Fitting a nanobody to an ArsR-family repressor

The surface this nanobody covers combines the sides of several helices, a short adjoining loop and a tail near the end of the target chain. The target is a predicted ArsR-family transcription repressor from Mycoplasmatota. All structures and outcomes here are computed, and none has been tested by experiment.

Target sequence: MTNLTTLFKFLSSQSKLKIIIHLYMCSKAECDVQTLCSLFNIRQANLSKHLSVLRSANIIKTKTKGIYVYYYINKDFCNKYHELLDLLANQECLQKYVCSCNSDLVHTH

Starting nanobody: QLQLVESGGGLVQAGGSMRLSCAASRNITSSLTGWHRQAPGKQRELVAKILFTETNYADSVKGRFTISRDNTKNTVYLQMNSLKVEDTAVYYCAAYVNYENKIYWGQGTQVTVSS

Predicted complex (target, then binder):
Amino acid sequence: MTNLTTLFKFLSSQSKLKIIIHLYMCSKAECDVQTLCSLFNIRQANLSKHLSVLRSANIIKTKTKGIYVYYYINKDFCNKYHELLDLLANQECLQKYVCSCNSDLVHTH
Amino acid sequence: QLQLVESGGGLVQAGGSMRLSCAASRNITSSLTGWHRQAPGKQRELVAKILFTETNYADSVKGRFTISRDNTKNTVYLQMNSLKVEDTAVYYCAAYVNYENKIYWGQGTQVTVSS
């Protein structure tokens, strides 16, 4: 698991901060590259570079469905850092990067 | 474990107002929260939801209902104005906890609108 100093280095990157907060707050815990590119107004090549670094640090994971790759936050990372991530997500300047695209307080079991 | 307790339901005349409260047992500041309702013989439906400052409403209640949140009290409210008989239902509070990827539900509170 990423140590605290390395985590703060990543959080000091605007792009990595946005990716982490967005994926942490996504209710489906999965988001495709095209959505992230549009949301952050960033070219796919640059986004993929950031995602690769975060994946290598075990902050995010991937899941393949057909020809598409979806990214989601690592459960172990969330369990360790969710209080910090909650505080960050509550900052007004970061709230626009919170994903609402699949947020649905639905359904029962 | 998150516990949600609804209150404020009861009997009200058509055209009246009522306020529902949902008290959470812990901080829900970053949790998508909202209200669903289920009328007899119908499926449960979303009424309103709130995350930070963003709110969304079902078309059937837009302009009459207002969802709000008091983060210092871990409480979400549903203000219901201009109530109609068709608003009669059991109202349920729900909250999504991000890191658990889980939706928690309250037990529900009955709202009955008489004509």
């Amino acid at each position: 698991m990423t140590n605290l100093t390395t985590l703060f280095k990543f959080l000091s990157s605007q792009s990595k901060l946005k990716i982490i907060i967005h994926l942490y707050m996504c209710s489906k815990a999965e988001c495709d590259v095209q959505t992230l590119c549009s949301l952050f107004n960033i070219r796919q090549a640059n986004l993929s570079k950031h995602l690769s670094v975060l994946r290598s640090a075990n902050i995010i994971k991937t899941k393949t469905k057909g020809i598409y790759v979806y990214y989601y936050i690592n459960k172990d990372f969330c369990n360790k850092y969710h209080e910090l991530l909650d505080l960050l997500a509550n900052q007004e300047c970061l709230q626009k990067y919170v994903c609402s695209c699949n947020s649905d307080l639905v359904h029962t079991h | 474990q998150l516990q949600l307790v609804e209150s404020g339901g009861g009997l009200v005349q058509a055209g009246g107002s009522m306020r529902l409260s949902c008290a959470a047992s812990r901080n829900i500041t970053s949790s998508l929260t909202g209200w669903h309702r289920q009328a007899p013989g119908k499926q449960r439906e979303l009424v309103a939801k709130i995350l930070f400052t963003e709110t969304n409403y079902a078309d059937s209640v837009k302009g009459r209902f207002t969802i709000s949140r008091d983060n210092t009290k871990n409480t979400v409210y549903l203000q219901m104005n201009s109530l109609k008989v068709e608003d009669t239902a059991v109202y349920y509070c729900a909250a999504y906890v991000n890191y658990e990827n889980k939706i928690y539900w309250g037990q529900g509170t009955q709202v009955t609108v008489s004509s």

Numbering runs sequentially along each chain and follows no antibody scheme. Initially, the binder's CDR1 and CDR2 loops meet target Met25 and nearby helices, CDR3 reaches target Tyr24, Ser27 and His82, and loop and framework residues share the tail around target Leu105. Mutations are always in the binder and are made on the current lead, the best design so far, beginning with the starting nanobody.

Design 1. Q: Y99R replaces CDR3 Tyr99, which rests against target His82. Is this variant predicted to be a stronger or weaker binder than the current lead?
A: Weaker, so it is set aside. The variant cannot be placed reliably on the target, leaving its contacts unknown. In this version of CDR3, arginine may not make up for the lost ring contact.

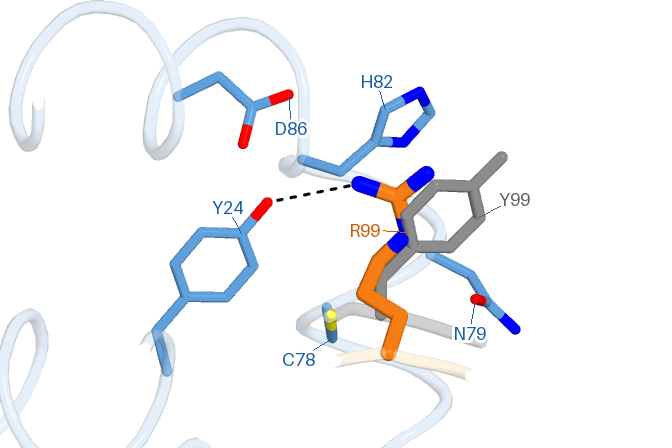
Y99R near target Tyr24, His82 and Asp86, with the old side chain gray, the new one orange and target residues blue. Throughout, dashed lines are the polar contacts of just the one model drawn; some don't hold up in repeat predictions, and the text doesn't count them.

Design 2. Q: CDR1 Ser30 touches target Met25 and hydrogen-bonds to target Asp86, CDR2 Glu54 has no lasting contact, and CDR3 Tyr96 hydrogen-bonds to the backbone of target Ser27. Do S30V, E54R and Y96F make the modelled binder stickier?
A: Yes, stickier in the prediction, and all three carry forward. Val30 lies against target Asp86, Ala89 and Asn90, Arg54 grazes target Val98 and Ser100, and Phe96 stays on target Ser27. Both hydrogen bonds go, as does one from binder His36 to the tail. A snugger fit on the helix may outweigh these losses, but no single mutation can take the credit.

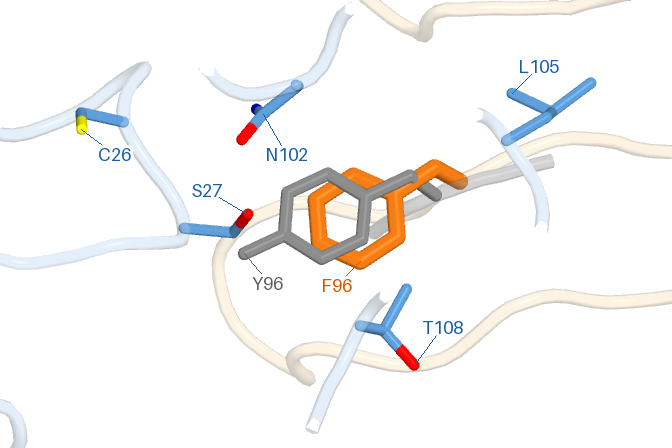
Y96F beside target Cys26, Ser27 and Leu105.

Design 3. Q: In CDR3, Phe96 contacts target Ser27, Asn101 just reaches it, and Ile103 meets target Leu105 and Val106. Is predicted binding enhanced by F96Y, N101G and I103Y?
A: No, essentially unaltered, and the current lead stays. Tyr96 still meets target Ser27, Gly101 has no regular partner, and Tyr103 touches target Leu105 and His107. Trading one tail contact for another seems an even exchange.

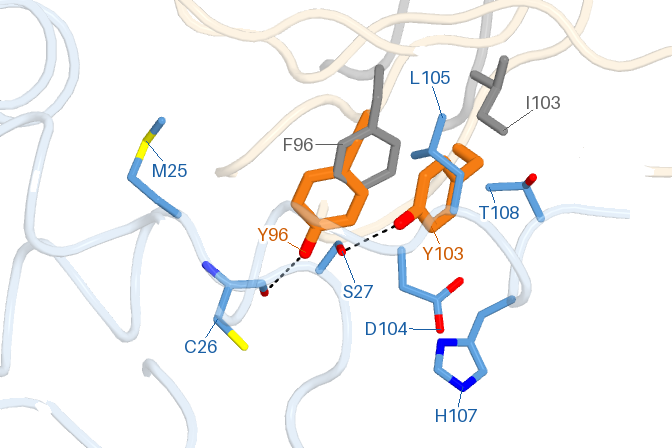
I103Y and F96Y with target Ser27, Leu105 and His107.

Design 4. Q: Binder Val30 sits on target Asp86, Ala89 and Asn90, binder Leu32 on target Ser103 and Leu105, and CDR2 Phe52 on target Met25, Gln95 and Val98. Judge the variant with V30M, L32F and F52I: does predicted binding drop?
A: Yes, it drops sharply, and the mutations are discarded. No trustworthy bound structure emerges. Two larger CDR1 side chains may crowd the surface while CDR2 loses a ring, but these effects cannot be separated.

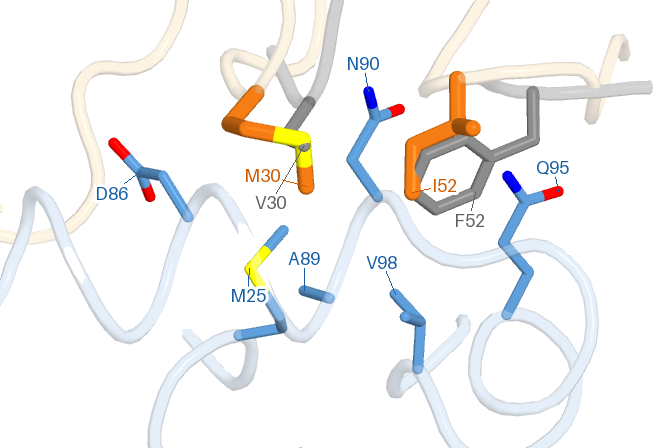
V30M and F52I with target Met25, Asp86, Asn90 and Val98.

Design 5. Q: Binder Thr29 brushes target Asn90, binder Leu32 contacts target Ser103 and Leu105, and binder Arg54 skims target Val98 and Ser100. Would T29S, L32V and R54K be expected to hurt how the binder sticks?
A: No, likely no real effect, so none is adopted. Ser29 and Lys54 make only glancing contacts, and Val32 retains target Leu105. Preserving the hydroxyl, the hydrophobic contact and the positive charge probably explains the tolerance.

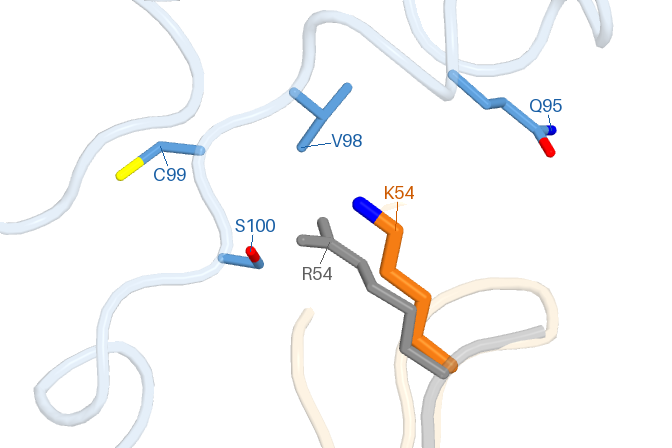
R54K near target Gln95, Val98 and Ser100.

Design 6. Q: Binder Tyr99 still leans on target His82, and Y99R is now tried alongside the retained S30V, E54R and Y96F. Would the variant bind less well than the current lead in the model?
A: Yes, it is predicted to bind less well and is dropped. Its placement is again uncertain. Those three mutations apparently do not prepare this loop for arginine.

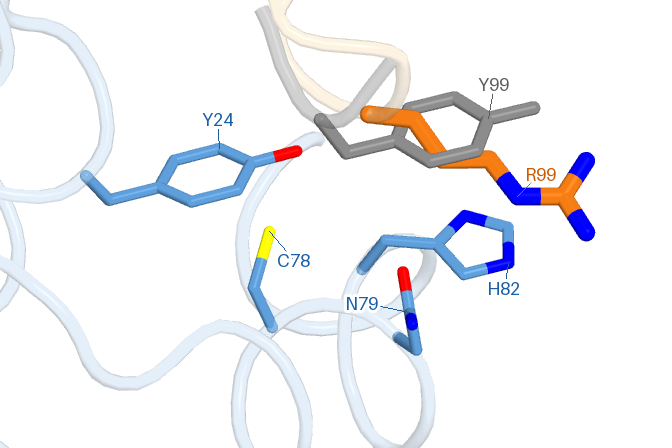
Y99R with target Tyr24, Cys78, Asn79 and His82.

Design 7. Q: N98P replaces CDR3 Asn98, which touches target Met25. Is the variant computed to be a stronger or weaker binder than the current lead?
A: Neither, about on par, so the current lead stands. Pro98 contacts both target Tyr24 and Met25. The loop seems to accommodate proline's rigid ring, but the added contact alone brings no clear gain.

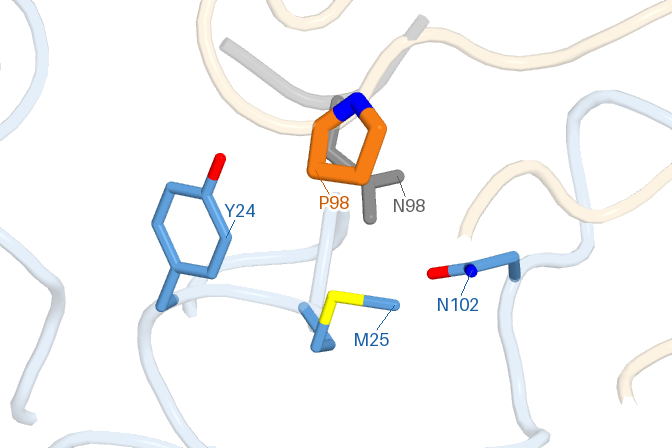
N98P beside target Tyr24 and Met25.

Design 8. Q: CDR2 Leu51 grazes target Val98, binder Tyr99 meets target His82, and binder Ile103 lies on target Leu105 and Val106. Do L51W, Y99D and I103F make the modelled binder stickier?
A: No, it is predicted to be far less sticky and is rejected. There is no dependable complex to explain why. Added bulk at two positions, or a short acid replacing an aromatic ring, could be responsible.

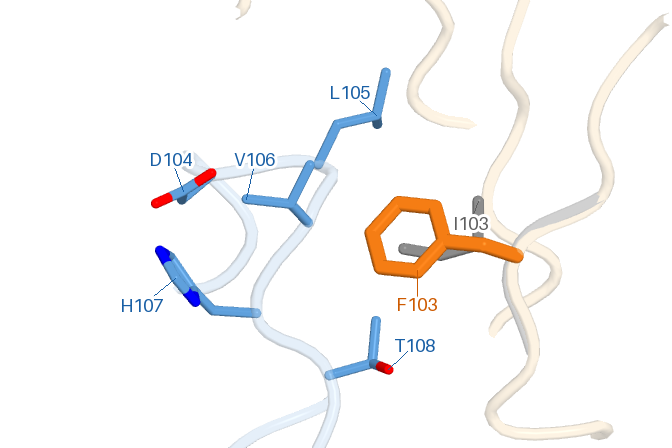
I103F, laid onto the earlier design's pose, with target Leu105, Val106 and His107.

Design 9. Q: Binder Phe52 covers target Met25, Gln95 and Val98, binder Arg54 just reaches target Val98 and Ser100, and binder Phe96 contacts target Ser27. Is predicted binding enhanced by F52L, R54H and F96M?
A: No, diminished, and the current lead remains. The new contacts cannot be assigned with confidence. Losing two flat rings and most of a positive charge together may be costly, though the blame cannot be apportioned.

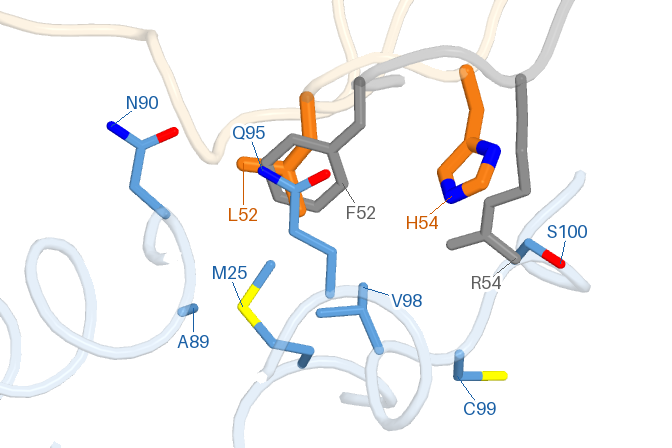
F52L and R54H with target Met25, Gln95, Val98 and Ser100.

Design 10. Q: Binder Phe52 touches target Met25, Gln95 and Val98, while binder Phe96 and Tyr99 touch target Ser27 and His82, respectively. Judge the variant with F52L, F96Y and Y99F: does predicted binding drop?
A: No, it holds steady, though nothing carries forward. Leu52 keeps target Gln95 and Val98 but loses target Met25, and both CDR3 rings keep their partners. Leucine thus seems tolerable here, which points toward R54H, F96M or the combination as the problem in design 9.

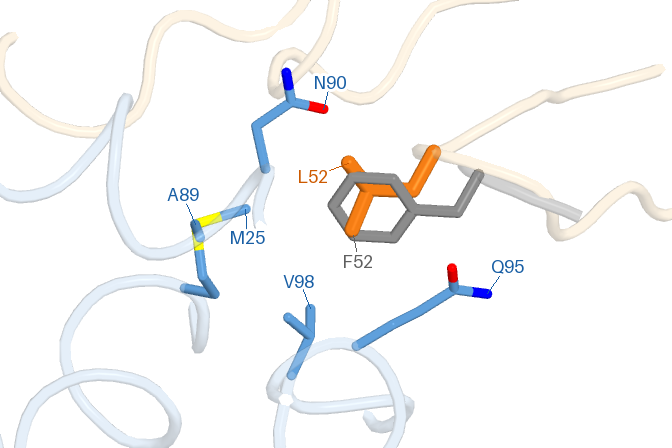
F52L among target Met25, Gln95 and Val98.

Design 11. Q: Binder Phe52 and Asn98 both contact target Met25, the former also reaching target Gln95 and Val98, and binder Ile103 meets target Leu105 and Val106. Would F52G, N98V and I103V hurt how the modelled binder sticks?
A: Yes, they are predicted to hurt badly and are not kept. No convincing bound arrangement is found. Removing the whole side chain at binder position 52 plausibly leaves a hydrophobic gap, although either valine may contribute.

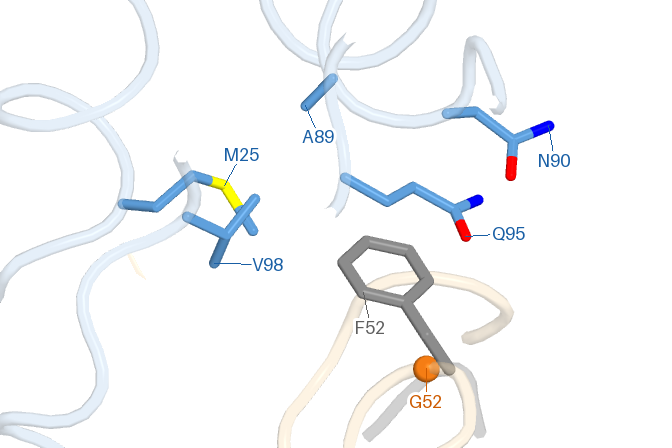
F52G, laid onto the earlier design's pose, with target Met25, Gln95 and Val98.

Design 12. Q: In CDR3, Asn98 touches target Met25, Asn101 brushes target Ser27, and Lys102 has no stable partner. With N98P, N101Q and K102E, would the variant be expected to bind less well than the current lead?
A: No, it is predicted to bind better and becomes the current lead. Pro98 rests on target Tyr24 and Met25. Gln101 hydrogen-bonds to the backbone of target Tyr24 and contacts target Ile73 and Lys75, while Glu102 forms a salt bridge with that lysine. Since N98P alone is neutral, the longer amide and reversed charge likely supply the gain, perhaps helped by proline.

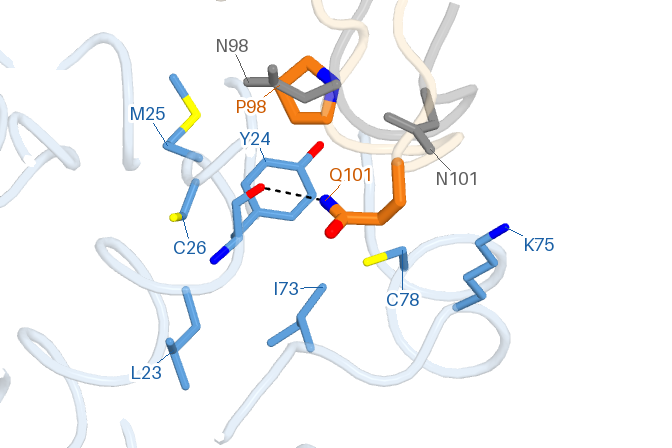
N101Q and N98P with target Tyr24, Met25, Ile73 and Lys75.

Design 13. Q: Binder Val30 now meets target Met25, Asp86 and Asn90, binder Phe96 spans target Met25 to Ser27, and binder Pro98 touches target Tyr24 and Met25. Do V30S, F96H and P98N make the modelled binder stickier?
A: No, much less sticky in the prediction, so all are discarded. Ser30 only grazes target Met25 and Asp86. His96 and Asn98 keep the old contacts and add hydrogen bonds, to the backbone of target Met25 and to target Asp86, respectively. These bonds may not repay the cost of pulling polar groups out of water and loosening the CDR1 contact.

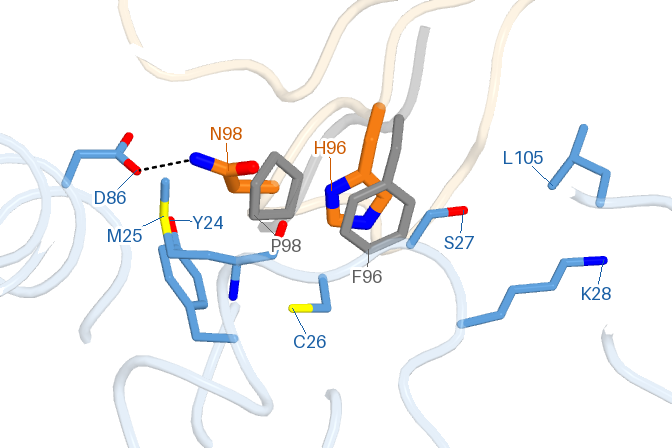
F96H and P98N with target Tyr24, Met25, Ser27 and Asp86.

Design 14. Q: Binder Val30 lies on target Met25, Asp86 and Asn90, binder Arg54 now hydrogen-bonds to the backbone of target Gln95 and Val98, and binder Tyr99 contacts target His82. Is predicted binding enhanced by V30R, R54I and Y99T?
A: No, greatly diminished, and the current lead holds. Without a reliable structure, the reasons are conjecture: arginine may crowd the helix, isoleucine's side chain cannot hydrogen-bond, and threonine may fall short of target His82.

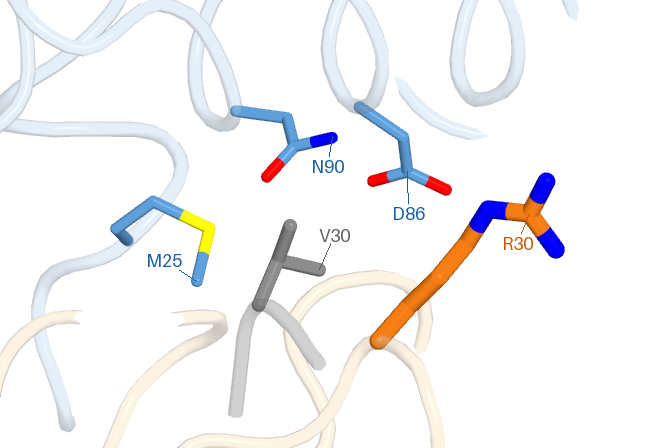
V30R beside target Met25, Asp86 and Asn90.

Design 15. Q: CDR1 Leu32 contacts target Ser103 and Leu105, while binder Thr33 and Lys49 lightly touch target Leu105 and Ser103, respectively. Judge the variant with L32E, T33H and K49R: does predicted binding drop?
A: Yes, it drops, and the variant is set aside. Glu32 and His33 only skim the tail, Arg49 meets target Asn102, and framework Trp105 loses contact with target Leu105. A charged side chain is probably a poor neighbour for that leucine, though L32E is not tested alone.

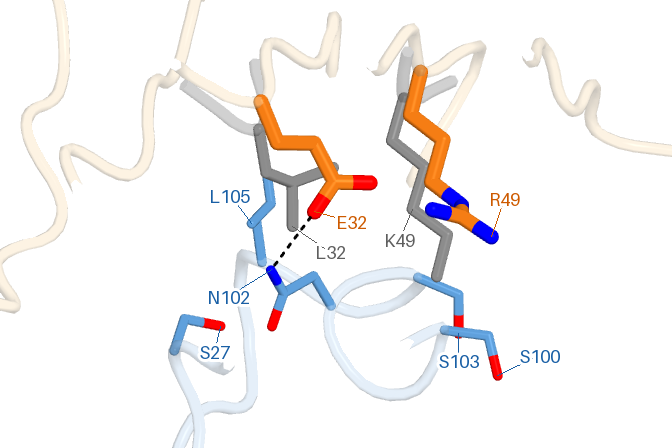
K49R and L32E with target Asn102, Ser103 and Leu105.

Design 16. Q: Binder Tyr99 rests on target His82, now in a loop containing Pro98, Gln101 and Glu102. Would Y99R be predicted to hurt how this binder sticks?
A: No, it should actually help, and it carries forward. Arg99 lies against target His82 and hydrogen-bonds to it, while binder Gln101 gains contact with target Cys78. The only difference from design 6 is the trio of CDR3 mutations, so the remodelled loop probably positions arginine better. Replacing the nearby binder Lys102 with glutamate may also ease charge repulsion.

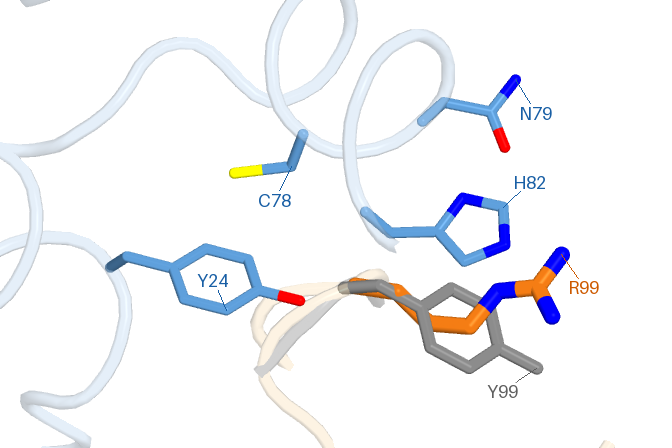
Y99R near target Tyr24, Cys78, Asn79 and His82.

Design 17. Q: Binder Val30 touches target Met25 and Asp86, binder Arg54 hydrogen-bonds to the backbone of target Gln95 and contacts target Cys99, and binder Ile103 meets target Val106. With V30I, R54K and I103L, would the modelled variant bind less well than the current lead?
A: Yes, less well by prediction, so it is rejected. Ile30 trades target Met25 for Asn90, Lys54 makes only faint contacts, and Leu103 adds target Leu105 while binder Trp105 loses target His107. The lost hydrogen bond and shifted packing may explain the decline, although R54K also appears in the neutral design 5, where there is no such bond to lose.

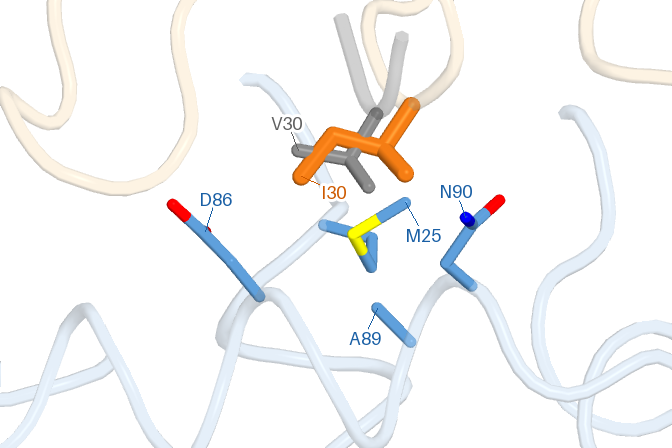
V30I with target Met25, Asp86 and Asn90.

Design 18. Q: F96W replaces binder Phe96, which lies along target Met25, Cys26 and Ser27. Would the variant be expected to bind less well than the current lead?
A: No, about as well in the prediction, and Phe96 stays. Trp96 keeps target Cys26 and Ser27 but loses target Met25. Binder Arg54 regains a hydrogen bond to the backbone of target Val98, while binder Trp105 loses target His107, so gains and losses may cancel.

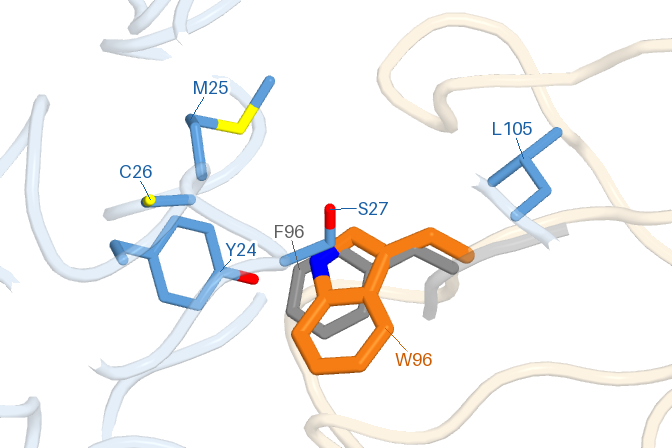
F96W beside target Met25, Cys26 and Ser27.

The best overall is design 16, carrying S30V, E54R, Y96F, N98P, Y99R, N101Q and K102E. It is predicted to bind far better than the starting nanobody, with moderate confidence in the modelled interface.

Final nanobody: QLQLVESGGGLVQAGGSMRLSCAASRNITVSLTGWHRQAPGKQRELVAKILFTRTNYADSVKGRFTISRDNTKNTVYLQMNSLKVEDTAVYYCAAFVPREQEIYWGQGTQVTVSS

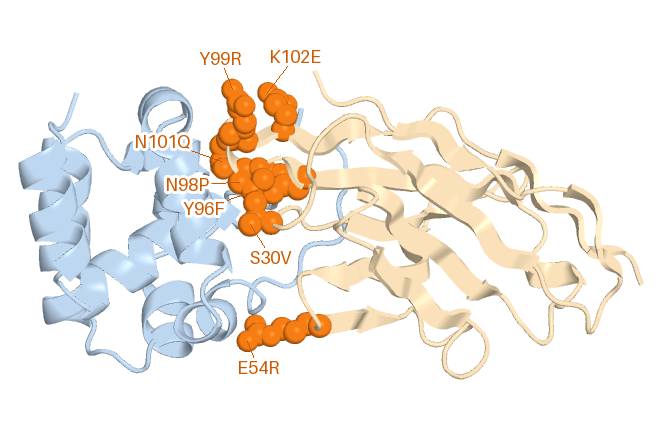
The final complex, with the target pale blue, the binder pale orange and side chains that differ from the start shown as orange spheres.

The predictions favor a nonpolar cluster around target Met25, supplied by binder Val30, Leu51, Phe52, Phe96 and Pro98. Compact valine appears to suit position 30, phenylalanine or leucine position 52, and phenylalanine, tyrosine or tryptophan position 96. The target's tail, from Leu105 to His107, is covered mainly by hydrophobic and aromatic side chains, including binder Leu32, His36, Ile103 and Trp105.

Around these patches, the predictions favor long polar side chains with specific partners: binder Arg54 and Gln101 for the target backbone, binder Glu102 for target Lys75, and binder Arg99 for target His82, the last only with the remodelled CDR3. They lean against enlarging binder position 30, stripping position 52 to glycine, placing an acid at 32 or a short polar residue at 99, and making the central cluster polar, although each of these cautions rests on designs with several mutations.